The target was the DUF1758 domain-containing protein from Trichonephila clavata, possibly a single domain of it.

Target sequence: MNAVKQRRTAIRGAFTKSANNLEDLLSSELSDVKFDEIEVTLEQLSVKFKQLKECDDQVHDLLQQEKCSQDIYEKEYLSYEKYEDRFIALKTKVNRITKPLSNEDGSSKNTQFTESVPHLKLPEIELRKFDGNPKE

Starting binder: SEDEISESKLDLIKEIADILKDDLKDNGLLDDLTKKEFKSIMAFVKEAFGEDFTDKEIDKIFDLVKNN

Backbone model:
């Protein structure tokens, strides 16, 4: 197991611990002090997620150098996707609790931009990496 | 005494062992994991968690990861 994967294991662990802590905060009673702690914990989780993305990019580079099969490359992406999905889910939960002003303004009408998570973002990123056109 | 792991540290050690075991198992890296490789992982864990671990504590985490 190479050093990039060893570091990724550690960062995934730190992410998981922070995510577990945030879930515990979200499942307990609401209070003003708790909202501050929730926001700080989400920010810490965001930092760990950014570090995890950087590690995953490094692992993808190593897989290209090793000429790994498509199946191995796809397994690594699915593994990363679990962490991304968890982060998005937690961020969404926090935003729903800490953003009352968006709903208070009476603009609760269907602005429809909330469904605007573009399909293209993920496919474009993966298509470019699958194309794997190496820079020499 | 310095041979003993504090109760609060033991709880953290068990949580870290569970988290690391699940990730290593899901990635197919658990069976071939050596103690030397695990010590290298723990160096990164120290940085990522902002926590120190003694050699005894690292040995305990490794034991929990491999034997559980």
């Amino acid at each position: 197991m190479n050093a990039v994967k060893q570091r990724r294991t550690a960062i995934r662990g730190a992410f998981t611990k922070s995510a577990n802590n945030l879930e515990d905060l979200l499942s307990s009673e609401l209070s003003d002090v708790k909202f501050d702690e929730i926001e700080v914990t989400l920010e810490q989780l965001s930092v760990k997620f950014k570090q995890l993305k950087e590690c995953d990019d490094q692992v993808h580079d190593l897989l290209q150098q090793e000429k790994c099969s498509q199946d191995i490359y796809e397994k690594e992406y699915l593994s990363y996707e679990k962490y991304e999905d968890r982060f998005i889910a937690l961020k969404t939960k926090v935003n729903r609790i800490t953003k009352p002003l968006s709903n208070e303004d009476g603009s609760s009408k269907n602005t429809q931009f909330t469904e605007s998570v573009p399909h293209l973002k993920l496919p474009e990123i993966e298509l470019r990496k699958f194309d794997g056109n190496p820079k020499e | 005494s310095e041979d003993e792991i504090s109760e609060s540290k033991l709880d953290l050690i068990k949580e870290i062992a569970d988290i690391l075991k699940d990730d290593l198992k899901d990635n197919g890296l658990l069976d071939d994991l050596t103690k030397k490789e695990f010590k290298s992982i723990m160096a990164f864990v120290k940085e990522a968690f902002g926590e120190d671990f003694t050699d005894k504590e690292i040995d305990k985490i490794f034991d929990l990861v491999k034997n559980n």

Every structure and every change in binding described here came from computation, not from measurement.

## Variant 1: L12→I and I41→P

Following L12→I in the binder's first helix and I41→P in its second, the complex showed impaired predicted binding. Position 12 touched the target's K17 with either side chain. I41 had rested against the target's M1 and Q6, but proline kept only Q6, and the binder's nearby F44 lost its own hold on Q6. Proline lacks the backbone NH that a helix needs, so I suspected it, although the mutations were not tested separately. The starting design remained the incumbent.

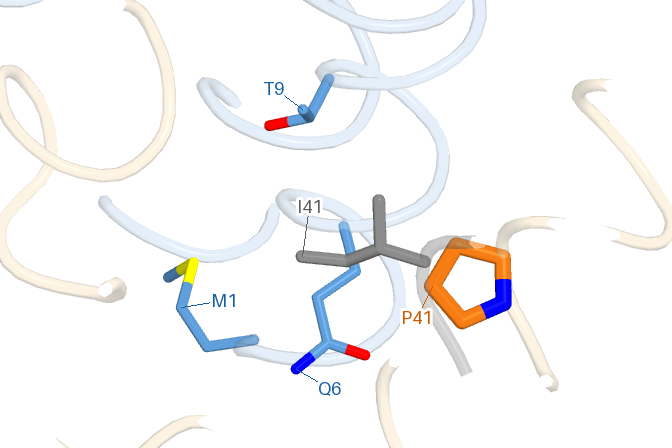
I41→P is shown with target M1, Q6 and T9, with the old side chain in gray, the new one in orange and the target's residues in blue. Each close-up shows one of several predicted models, with close polar atoms joined by dashes; only those that persist from model to model count as bonds in the text.

## Variant 2: E15→Q and D23→E

I'd call E15→Q with D23→E, both in the first helix, neutral for predicted binding. Removing the charge at position 15 cost a salt bridge to the target's K17. At position 23, the longer glutamate gave up a salt bridge to the target's R12, though it stayed against that residue, met T9 and hydrogen-bonded to T16 and Y83. Gains and losses may have cancelled, and neither mutation was kept.

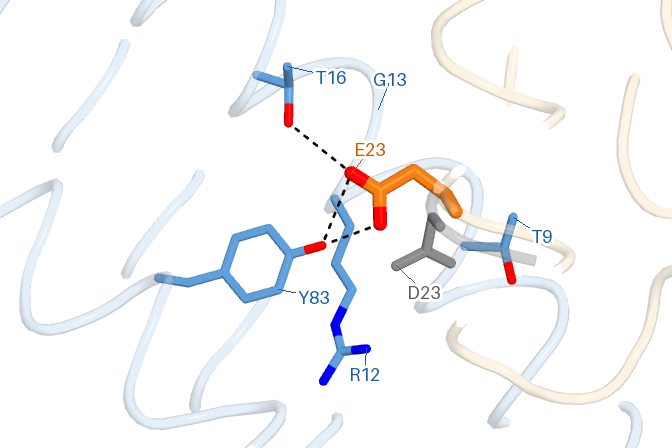
D23→E is shown with target T9, R12, G13, T16 and Y83.

## Variant 3: E37→D

With E37→D in the second helix, the binder's modelled association with the target seemed to hold. Glutamate had hydrogen-bonded to the backbone of the target's M1. Aspartate, one carbon shorter, only grazed M1 and Q6. That bond therefore looked dispensable, though new contacts elsewhere, including a salt bridge from binder D26 to target K82, may have compensated. The incumbent kept E37.

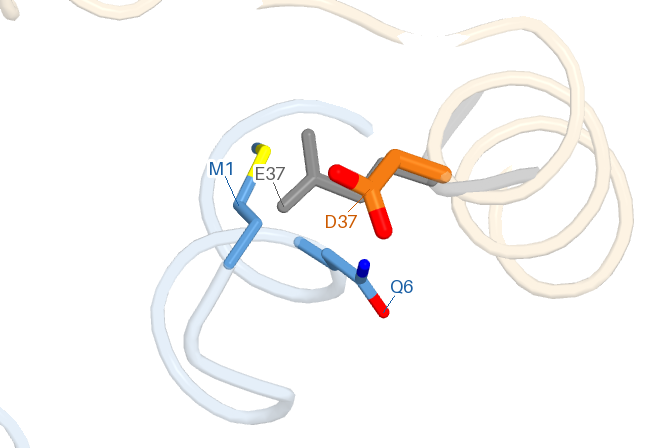
E37→D is shown beside target M1 and Q6.

## Variant 4: A48→I and F49→Y

Predicted binding with A48→I and F49→Y, neighbours in the second helix, held steady. The binder's A48 had made a backbone hydrogen bond to the target's K48, and isoleucine traded this for nonpolar contact with target A10 and I11. Tyrosine lay over the target's G13, A14 and K17 as phenylalanine had, adding hydrogen bonds to the backbone of G13 and A14. The extra bonds brought no net gain, and the pair was set aside.

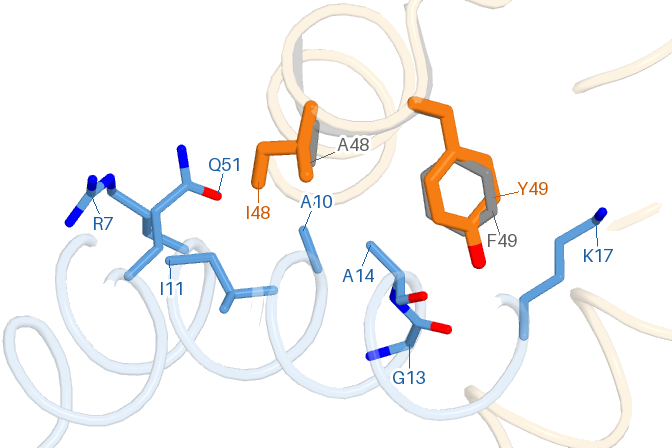
F49→Y and A48→I are shown with target R7, A10, I11, G13, A14, K17 and Q51.

## Variant 5: I19→Y

Predicted engagement of the target by the I19→Y variant intensified. This first-helix position covered the target's G13, T16 and K17 both before and after, so the partners alone did not explain the gain. Glycine leaves a shallow space on a helix surface, and a broad ring may have covered it better while lying along the lysine's hydrocarbon stem. The binder's L20 and D23 also settled against target T9. Y19 was carried forward in the new incumbent.

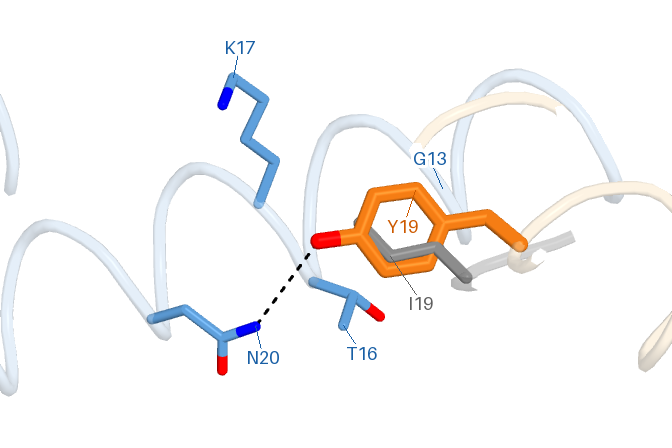
I19→Y is shown with target G13, T16, K17 and N20.

## Variant 6: D23→E and F44→S

Following D23→E in the first helix and F44→S in the second, the complex showed severely impaired predicted binding. In the incumbent, D23 had both a hydrogen bond to the target's T9 and a salt bridge to R12. Glutamate still touched those residues but lost both bonds, hydrogen-bonding to target Y83 instead. Serine stayed beside the target's R7, with far less surface to offer than phenylalanine. Either change could have hurt, and both were dropped.

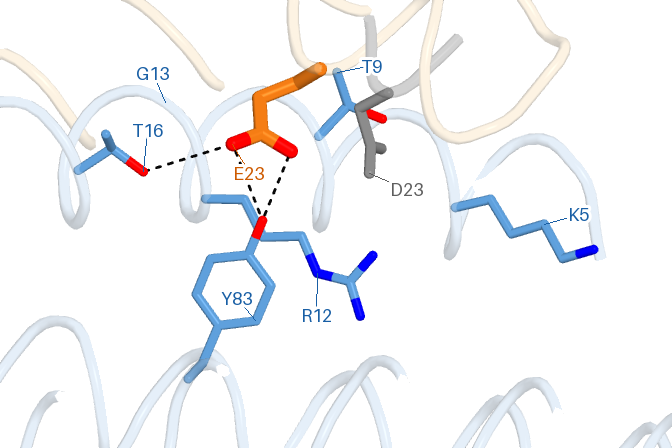
D23→E is shown with target K5, T9, R12, G13, T16 and Y83.

## Variant 7: L20→F

I'd call L20→F, in the first helix, a loser for predicted binding. Leucine had sat against the target's T9. Phenylalanine reached A10 as well, while the binder's V45 lost its contact with A10. My inference was that the rigid ring was too bulky for this spot, so touching more of the target did not mean fitting it better. L20 stayed.

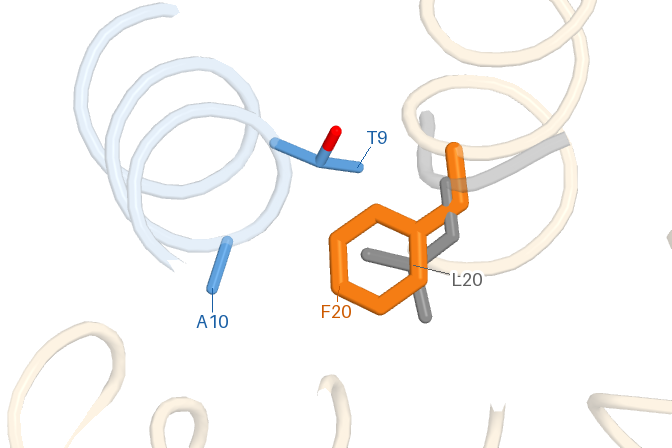
L20→F is shown against target T9 and A10.

## Variant 8: D52→T

With D52→T, in the loop after the binder's second helix, the computed association seemed to hold. Neither aspartate nor threonine made any lasting contact with the target. Removing a charge away from the interface apparently mattered little, and the incumbent stood.

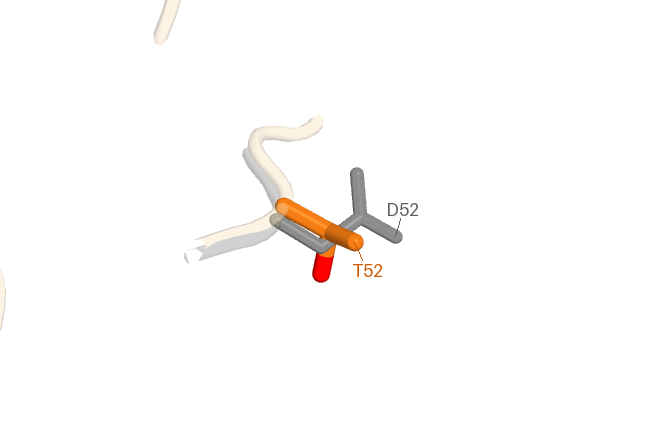
D52→T is shown with no target residue near enough to be drawn.

## Variant 9: L20→Q

Binding with L20→Q was predicted to hold. Glutamine only brushed the target's T9 and A10, loosening the contact that leucine had made with T9. The binder's V45 again lost target A10, although A48 picked it up. That loss alone therefore could not account for the phenylalanine result, and position 20 seemed to tolerate polarity better than bulk. Leucine was retained.

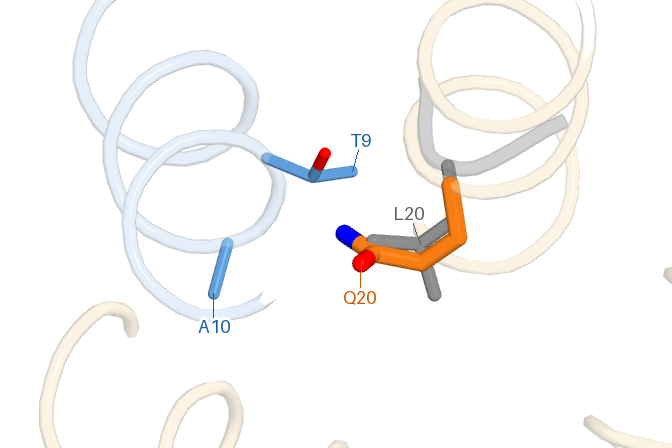
L20→Q is shown near target T9 and A10.

## Variant 10: F44→E and A48→F

Modelled engagement of the target by the variant with F44→E and A48→F, both in the second helix, waned. Glutamate stayed against the target's R7 and added a salt bridge to it. Phenylalanine at position 48 kept the contact with target I11 and reached R7 and Q51, but the backbone hydrogen bond to target K48 disappeared. An exposed salt bridge may have been a poor trade for an aromatic face, or the new ring may have crowded the interface. Neither mutation was kept.

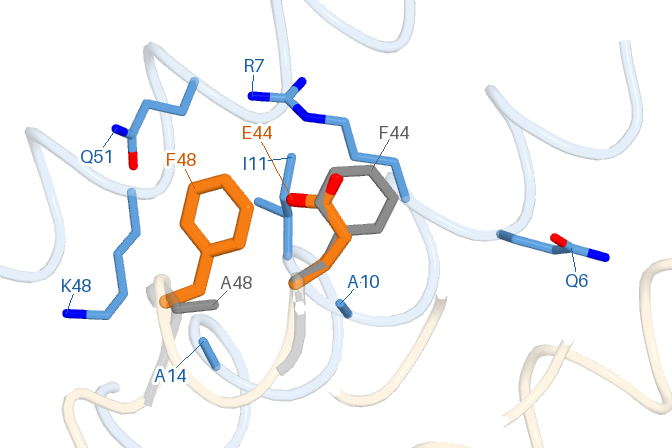
A48→F and F44→E are shown with target Q6, R7, A10, I11, A14, K48 and Q51.

## Variant 11: S40→T and I41→T

Following S40→T and I41→T in the second helix, the complex showed essentially unchanged predicted binding. S40 had made no consistent contact, and threonine there just skimmed the target's Q6. At position 41, threonine replaced isoleucine's nonpolar contact with a hydrogen bond to the same Q6. A glutamine offers both a hydrocarbon stem and a polar tip, which may be why either partner served. The incumbent stayed as it was.

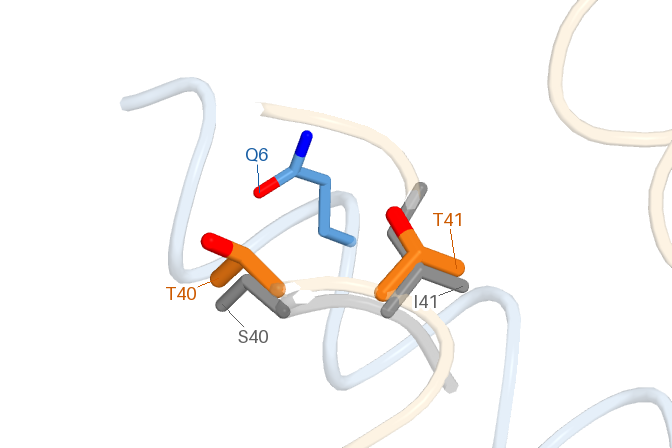
I41→T and S40→T are shown beside target Q6.

## Variant 12: F49→V

I'd call F49→V, in the second helix, a heavy loser for predicted binding. The ring had spanned the target's G13, A14 and K17, whereas valine reached only A14, and no other contacts changed. Since tyrosine had been tolerated here alongside A48→I, I inferred that this flat patch needed the reach of an aromatic side chain, and that being hydrophobic was not enough. F49 stayed.

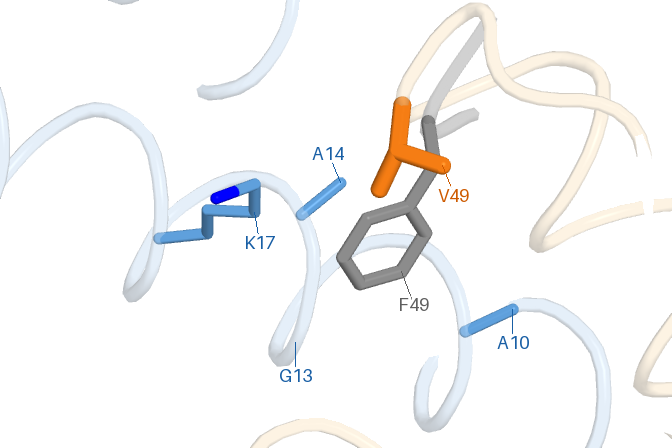
F49→V is shown with target A10, G13, A14 and K17.

## Variant 13: E15→D and D26→E

With E15→D and D26→E, both in the first helix, the predicted association seemed to hold. The shorter acid at position 15 lost the salt bridge to the target's K17. The longer one at position 26 exchanged a backbone hydrogen bond to target K75 for a hydrogen bond to S79 and a salt bridge to K82. One charge pair may simply have replaced another, and the mutations were not adopted.

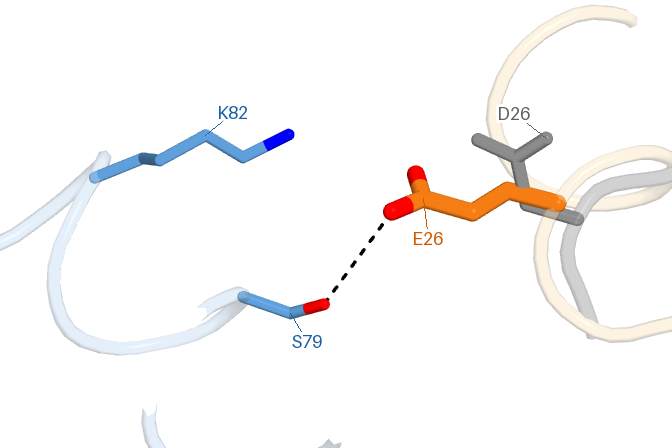
D26→E is shown with target S79 and K82.

## Variant 14: Y19→L and F44→Y

Computed binding with Y19→L in the first helix and F44→Y in the second held. Leucine still covered the target's G13 and T16 but fell short of K17, against which the binder's E15 now rested. Tyrosine at position 44 kept target R7 and added Q6. Those gains may have offset the loss of the ring at position 19, or leucine may itself have fitted well enough. The incumbent kept Y19 and F44.

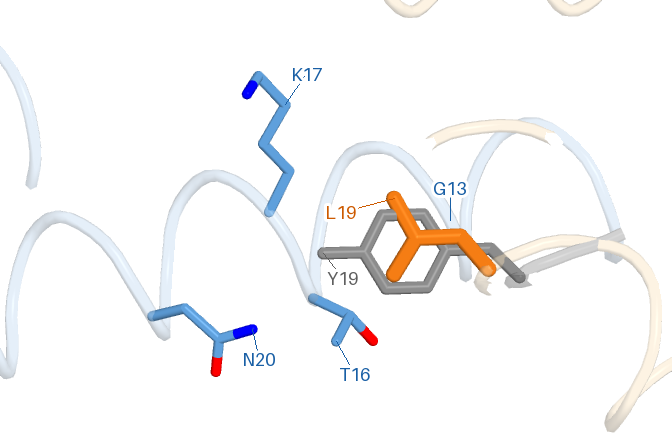
Y19→L is shown with target G13, T16, K17 and N20.

## Variant 15: V45→R

Predicted engagement of the target by the V45→R variant waned sharply. Valine, in the second helix, had sat against the target's small A10. With arginine, the binder could not be placed reliably on the target, so there were no new contacts to interpret. A long, charged side chain probably had no room in this close, nonpolar spot, on a target helix already rich in positive charge. The mutation was discarded.

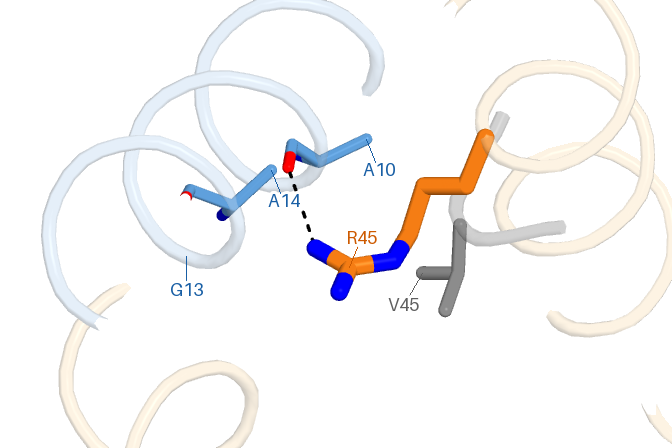
V45→R is shown with target A10, G13 and A14.

## Variant 16: D23→E

Following D23→E, this time alone, the complex showed impaired predicted binding. Glutamate kept the salt bridge to the target's R12 and hydrogen-bonded to Y83, but it left T9 altogether. The shorter aspartate seemed better sized to serve T9 and R12 together. That could also explain the neutral result in variant 2, when D23 had no bond to T9 to lose. The loss here was milder than in variant 6, suggesting that F44→S had added to the damage there. D23 stayed.

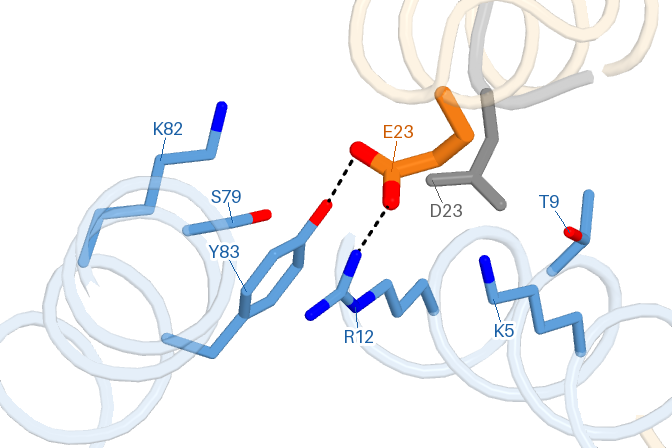
D23→E is shown with target K5, T9, R12, S79, K82 and Y83.

## Variant 17: V45→A and I61→A

I'd call V45→A in the second helix, with I61→A in the third, a winner for predicted binding. Alanine at position 45 made only glancing contact with the target's A10, and position 61 had no lasting target contact before or after. Elsewhere, the binder's L24 and L29 met target M1 and D26 formed a salt bridge to K82, while L12 and N27 lost contacts. Smaller side chains may have let the helices settle differently, but the contacts gave no clear explanation, and neither mutation could be credited alone. Both were kept.

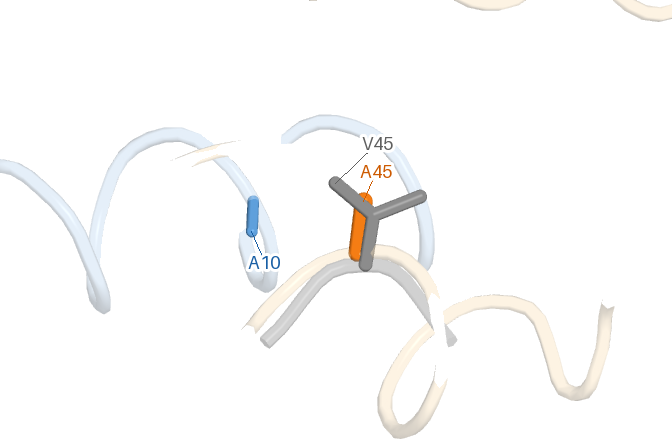
V45→A is shown opposite target A10.

## The design and its target

That variant was the best overall. It carried I19→Y, V45→A and I61→A, had a confidently modelled interface, and was predicted to bind far better than the starting design.

Final binder: SEDEISESKLDLIKEIADYLKDDLKDNGLLDDLTKKEFKSIMAFAKEAFGEDFTDKEIDKAFDLVKNN

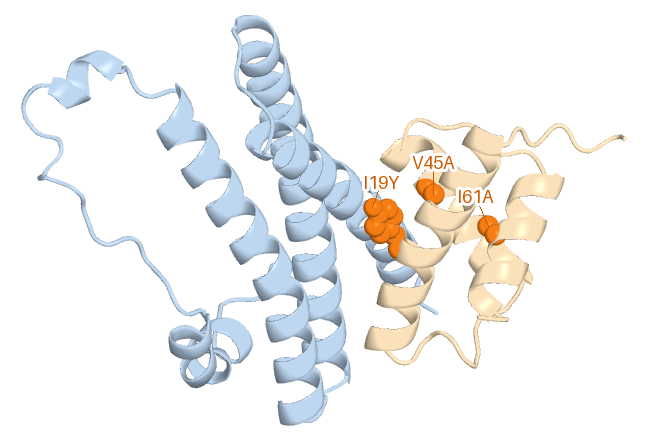
The whole final complex is shown with the target in pale blue, the binder in pale orange and the side chains that differ from the start as orange spheres.

So what did this target want? The predictions favored broad side chains over its patch at G13, A14, T16 and K17. That meant an aromatic ring at binder position 49 and tyrosine rather than isoleucine at 19, which in the final model also hydrogen-bonded to target N20. They favored aspartate at 23, bonded to target T9 and R12, and a small nonpolar residue at 45, facing target A10. Less certainly, because the evidence came from paired mutations, they favored a ring at 44 beside target Q6 and R7.

The binder's acids at 15, 26 and 37 and its residues at 40 and 41 also met the target but looked more forgiving, and extra polar bonds did not reliably help. The predictions argued against shrinking position 49, lengthening the acid at 23, or putting a ring at 20 or arginine at 45. Proline at 41 and phenylalanine at 48 were also suspect, though neither was tested alone. Above all, they favored side chains sized to the target surface opposite them.